# Fitting a nanobody to a DUF7009 family protein

Our target was a DUF7009 family protein from Flavobacteriaceae.

Target sequence: MKVRIKGNSIRMRITKTEVSQFCKTGYIQEETQFINSTFTYALISQADALEMTATFEDNKLIIVLPLGSIEDWENSKKVGFSHSISLTDGKKLSLLVEKDFTCLEDRGEDESENYPNPKLQH

Starting nanobody, numbered sequentially rather than by an antibody scheme: EVQLQASGGGFVQPGGSLRLSCAASGYISSLAAVGWFRQAPGKEREFVSAIMILLSDKTYYADSVKGRFTISRDNSKNTVYLQMNSLRAEDTATYYCAPLRALFRDYFDSIYDYWGQGTQVTVSS

Computed backbone of the complex, before any changes:
């Protein structure tokens, strides 16, 4: 399970096995341990949820999906789900949950986008 | 793997109260949710209550127990409680606690293959 946070944008990518577990159990979670704390990031489905939401409390980053949205997601062609939450003063929080096609990245490193061409940087 | 064990059952008169305990062999805070279930002799096991630890201890109750039962968690004692008030004869059952697999509006599944002994609650006039 991967999480990316860039400003007011949160993306979670989950593998085929994790999609299967999520659709069966209604949740998937992962932890990053620090010296004095544990950061948890999780994806949860809820029957009473009306829309995709995100919360951050008690070192837990939780994205909630409506249960009806994920029905048959494991076997569907749908890659993922997105939603924008309106915040104060016209700001937005962008949420993206999608299947992780790591086979598209298994041969390469994505540092080519994060590192300028050495010929241009001196 | 976290193992859960229910205790605190007993005999009580109608209208009485009882508090059940669900103790863990590991950290309850590492679980997504904990549920209480009950089974009377000759009946199917039924959902009683759940606490969603991942969702800031959001609680759920079966309609038959709403307003009478309260589920709670005490991290310092690594325990989930079920406070049962205004008990009725129909609450007589063996009570079990378990970690939950699924988070559906009207249905919760346990991850246990076995439920253990549970704890007997008997309400009799």

Every structure and binding outcome here came from computation, not from measurement.

## 1. S29->N/L55->V

We began with binder S29, in CDR1, which grazed target K60, and binder L55, in CDR2, which rested against target I44 and Q46. With both swaps, the candidate was predicted to be a weaker binder than the starting design, our first template. It could not be placed reliably. Perhaps the shorter valine struggled to reach that target strand.

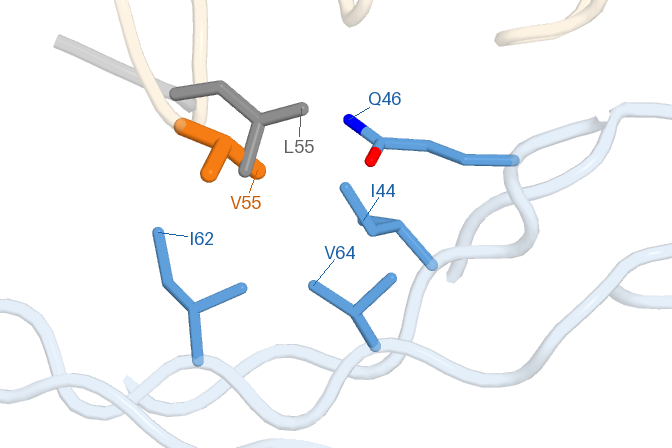
L55->V near target I44 and Q46, with the old side chain gray, the new one orange and target residues blue. These views use one predicted model apiece and draw its polar contacts as dashes; the text goes by what most predictions agree on, which may be fewer bonds.

## 2. S29->N/L55->Y

Next came the same swap beside target K60, with tyrosine replacing the leucine against target I44 and Q46. The computed binding call was about unchanged, and the template stayed. Binder Y55 kept those contacts and added target I62 and V64, though hydrogen bonds were lost elsewhere. Only position 55 separated our first two candidates, so tyrosine suited it better than valine, probably through greater reach.

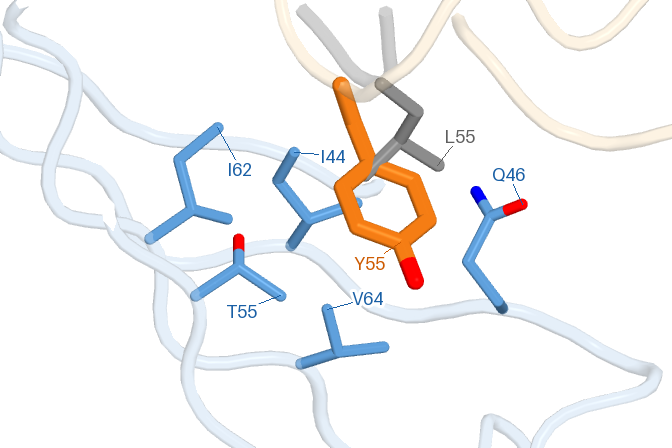
L55->Y among target I44, Q46, I62 and V64.

## 3. I53->D/L54->F

In the binder's CDR2, I53 brushed target K60, while L54 nestled among target I44, K60 and I62. Carrying these swaps, the nanobody was expected to bind worse than the template. No dependable complex emerged. Phenylalanine may have crowded the strands, or aspartate may have unsettled the loop.

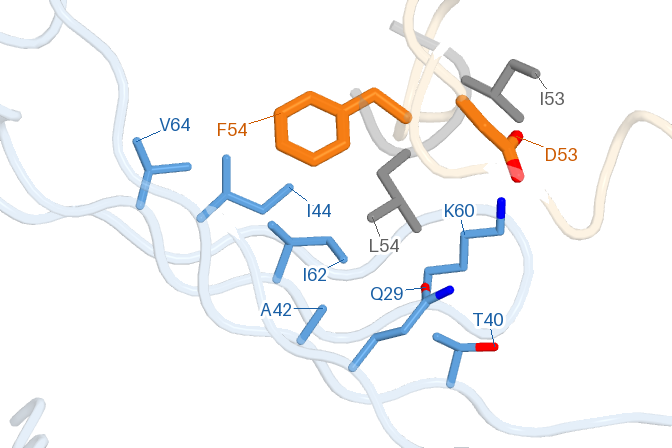
I53->D/L54->F overlaid on the template's pose, near target I44, K60 and I62.

## 4. L55->E/F104->L

Binder L55 lay against target I44 and Q46, and F104, in CDR3, against target L67. Checked in silico, this pair looked like a downgrade. The binder's position became uncertain. I suspect the charge beside hydrophobic target I44, although neither swap was tested alone.

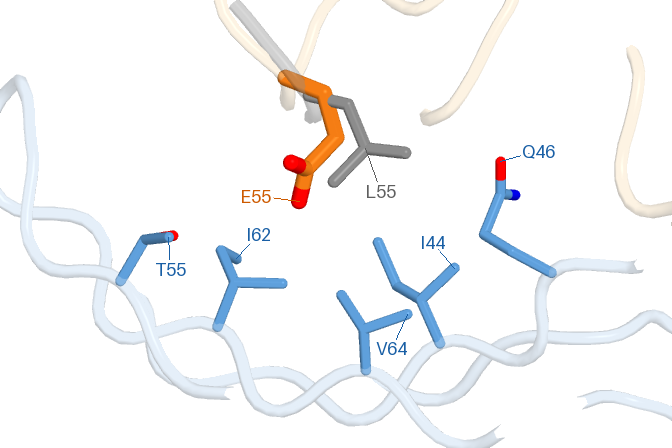
L55->E overlaid on the template's pose, near target I44 and Q46.

## 5. A32->V/R101->Y

Binder A32 met the ring of target Y27, and binder R101 leaned on target T25. Set against the template, this variant's predicted binding was inferior. It gave no trustworthy arrangement. Either a branched valine or a rigid ring might have fitted poorly here.

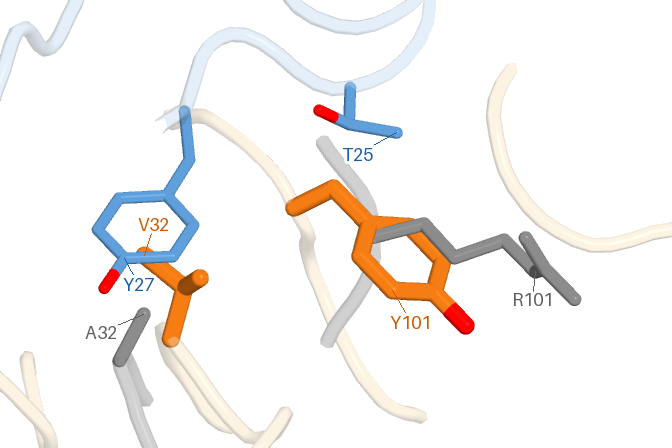
A32->V/R101->Y beside target T25 and Y27.

## 6. L100->V/R105->Q

Both CDR3 residues sat at the margins, L100 skimming target Y27 and R105 skimming target A47 and D48. With these swaps, the nanobody was modelled as a weaker binder than the template. Its placement was unresolved, and such faint contacts explained little, though arginine may have been attracted to the acidic target D48.

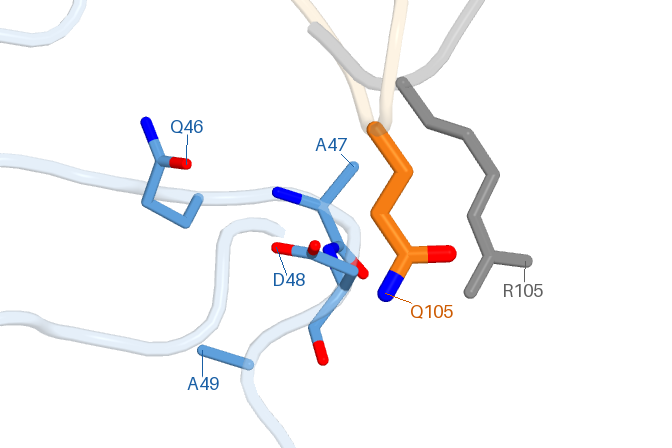
R105->Q overlaid on the template's pose, near target A47 and D48.

## 7. S56->R/Y107->R

Binder S56, in CDR2, hydrogen-bonded to target E57, while Y107, in CDR3, had no lasting partner. The computed binding call improved, and this candidate became the template.

Binder R56 now lay along target E57 and formed a salt bridge with it, whereas R107 just reached target K24. The backbone hydrogen bond to target T25 shifted from binder A102 to L103. Pairing a long, positive side chain with glutamate seemed the likeliest benefit, but the two swaps came together.

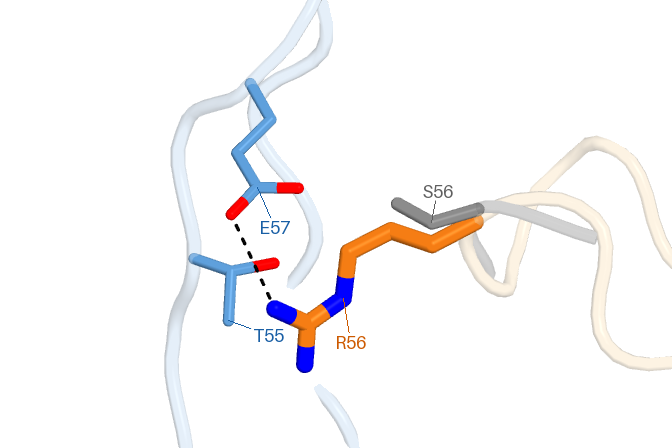
S56->R beside target T55 and E57.

## 8. R56->S/R101->E/F104->L

In our new template, R56 paired with target E57, R101 grazed target T25 and Y27, and F104 covered target K24, T25, G26 and L67. Carrying all three swaps, the nanobody was predicted to bind far worse. It found no convincing position. Removing the salt bridge plausibly hurt, and reversing the charge at 101 may have compounded that.

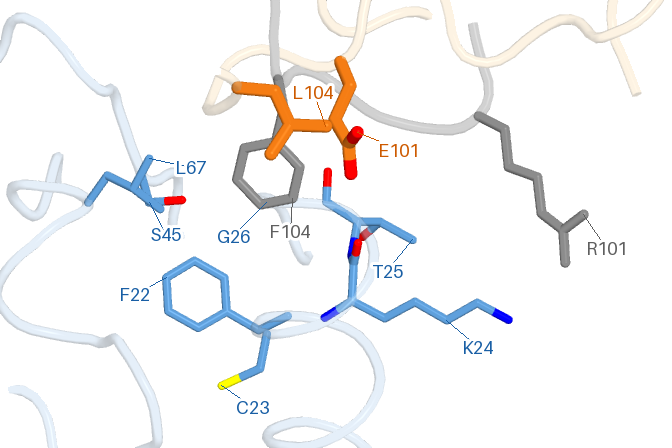
R101->E/F104->L near target K24, T25, G26 and L67.

## 9. L31->I/R56->S/L103->M

Binder L31 brushed target Q29, and R56 held target E57. Binder L103 bonded to the backbone of target T25 and rested on target Y27. In silico, this looked like a large downgrade, leaving no reliable contacts to inspect. The missing arginine was again a suspect, although reshaping either leucine could have contributed.

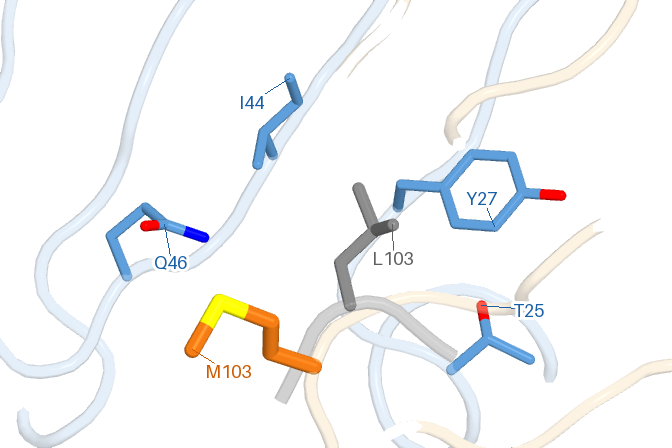
L103->M overlaid on the template's pose, near target T25, Y27 and I44.

## 10. R101->K/A102->S/F104->L

Along CDR3, R101 lightly met target T25 and Y27, A102 sat against target T25, and F104 spanned target K24 through G26 and L67. Against the template, predicted binding proved superior, so all three swaps were carried forward.

Binder S102 added a hydrogen bond to the backbone of target T25, something alanine's methyl group cannot do. Binder L104 retained target T25, G26 and L67, K101 stayed peripheral, and L103 gained target I44. The loop may have seated more snugly, though no single swap could claim the credit. Notice that F104->L had also appeared in two losing candidates, with different companions.

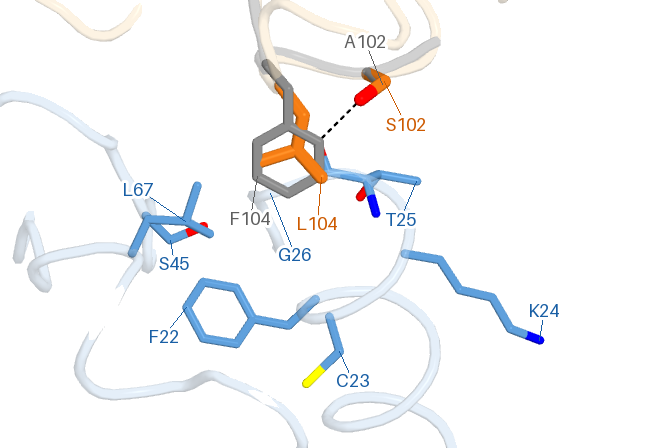
A102->S/F104->L beside target T25, G26 and L67.

## 11. S30->D/L103->P

Binder S30 skimmed target Q29 and E31. Binder L103 contacted target Y27 and I44, while its backbone bonded to target T25 and Q46. With these swaps, the prediction was for a far weaker binder than the template. No credible complex appeared. Proline lacks a backbone amide hydrogen and restricts loop shape, so it may have disrupted that bonding; aspartate may also have repelled target E31.

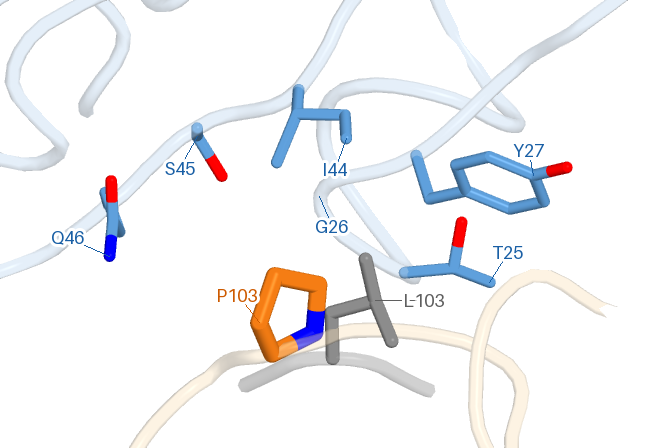
L103->P among target T25, Y27, I44 and Q46.

## 12. R56->G/L104->K

Binder R56 touched target T55 and bridged to E57, while binder L104 covered target T25, G26 and L67. The computed binding call weakened relative to the template. Binder G56 made no steady contact. Binder K104 hydrogen-bonded to the backbone of target C23 but let go of L67. One new bond apparently could not repay the lost salt bridge, hydrophobic contact and neighboring hydrogen bonds.

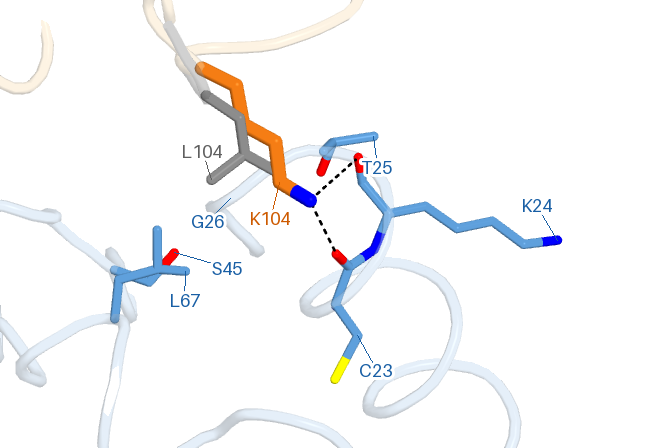
L104->K near target C23, T25, G26 and L67.

## 13. L54->I/Y112->F

Binder L54 rested on target I44 and I62, while Y112, in CDR3, had no regular target contact. Carrying both swaps, the nanobody was expected to bind much like the template, which stayed in place. Binder I54 kept the same partners and F112 remained uninvolved, suggesting that a similarly sized aliphatic side chain sufficed at 54.

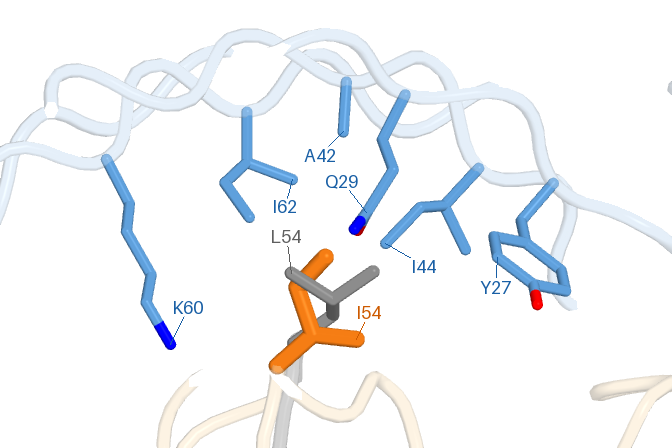
L54->I beside target I44 and I62.

## 14. M52->L/D109->N

Neither M52 in CDR2 nor D109 in CDR3 consistently touched the target. Checked in silico, the pair looked like an upgrade and became the template. Binder L52 only grazed target Q46, and N109 still had no partner, so contacts did not explain the gain. An effect on loop shape or overall charge was possible.

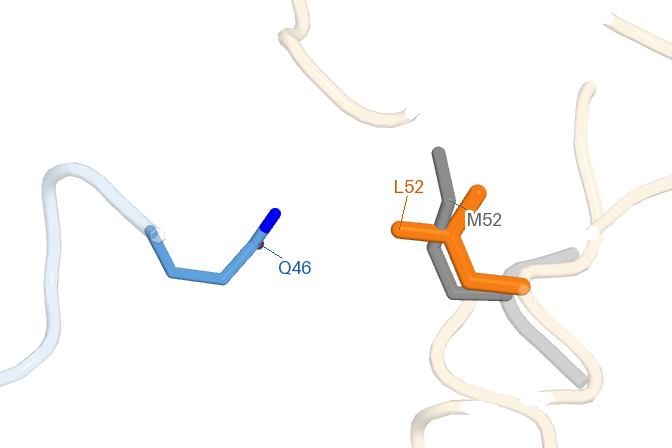
M52->L near target Q46.

## 15. A32->W/K58->T

Binder A32 sat against target Y27, while K58, in CDR2, hydrogen-bonded to target Q46 and formed a salt bridge with target D48. Set against the template, this variant's predicted binding was far inferior. Its position could not be established. Tryptophan probably crowded target Y27, as valine may have earlier, and threonine could not supply lysine's charge or reach.

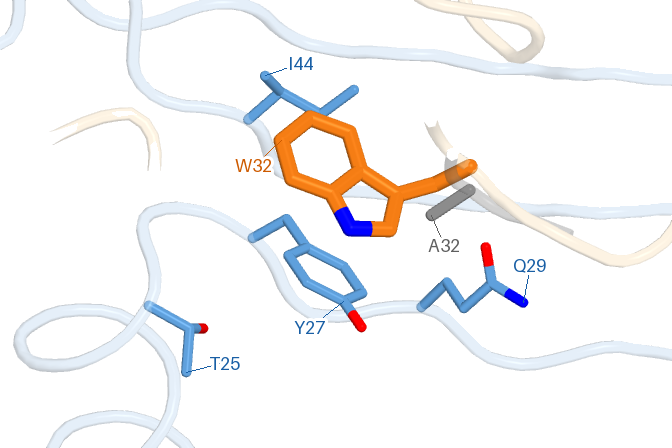
A32->W near target Y27 and Q29.

## What the predictions favored

The best design was candidate 14, carrying M52->L/S56->R/R101->K/A102->S/F104->L/Y107->R/D109->N. It was predicted to bind far better than the start, with moderate confidence in its modelled interface.

Final sequence: EVQLQASGGGFVQPGGSLRLSCAASGYISSLAAVGWFRQAPGKEREFVSAILILLRDKTYYADSVKGRFTISRDNSKNTVYLQMNSLRAEDTATYYCAPLKSLLRDRFNSIYDYWGQGTQVTVSS

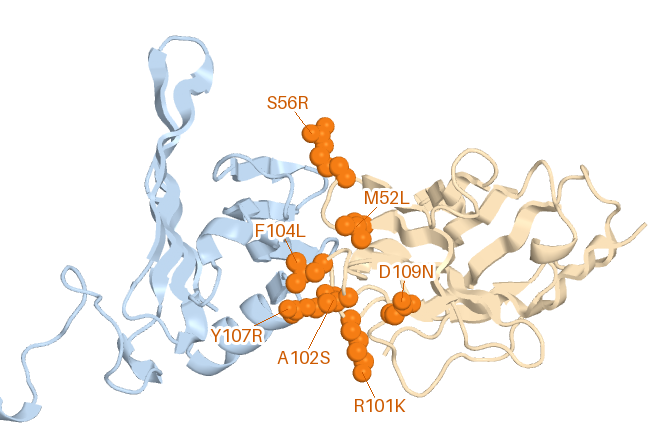
The final complex, with the target pale blue, the binder pale orange and side chains changed from the start as orange spheres.

So what did this target want? In CDR2, the predictions favored hydrophobic side chains flanked by positive charges. That meant leucine or isoleucine at 54 and leucine or tyrosine at 55 over target I44, with binder R56 facing target E57 and binder K58 facing target D48. Framework Y60 added a hydrogen bond to target Q46.

In CDR3, they favored hydrogen bonds to the target's backbone, from binder S102 and L103 to target T25 and from binder R107 to target K24. Leucines at 103 and 104 covered target Y27, I44 and L67, while in CDR1 a small alanine at 32 suited target Y27.

The predictions argued against bulk at binder position 32, valine or glutamate at 55, proline at 103, lysine at 104, and removing the positive charge at 56 or 58. Those swaps always came with others, so each warning remained an inference.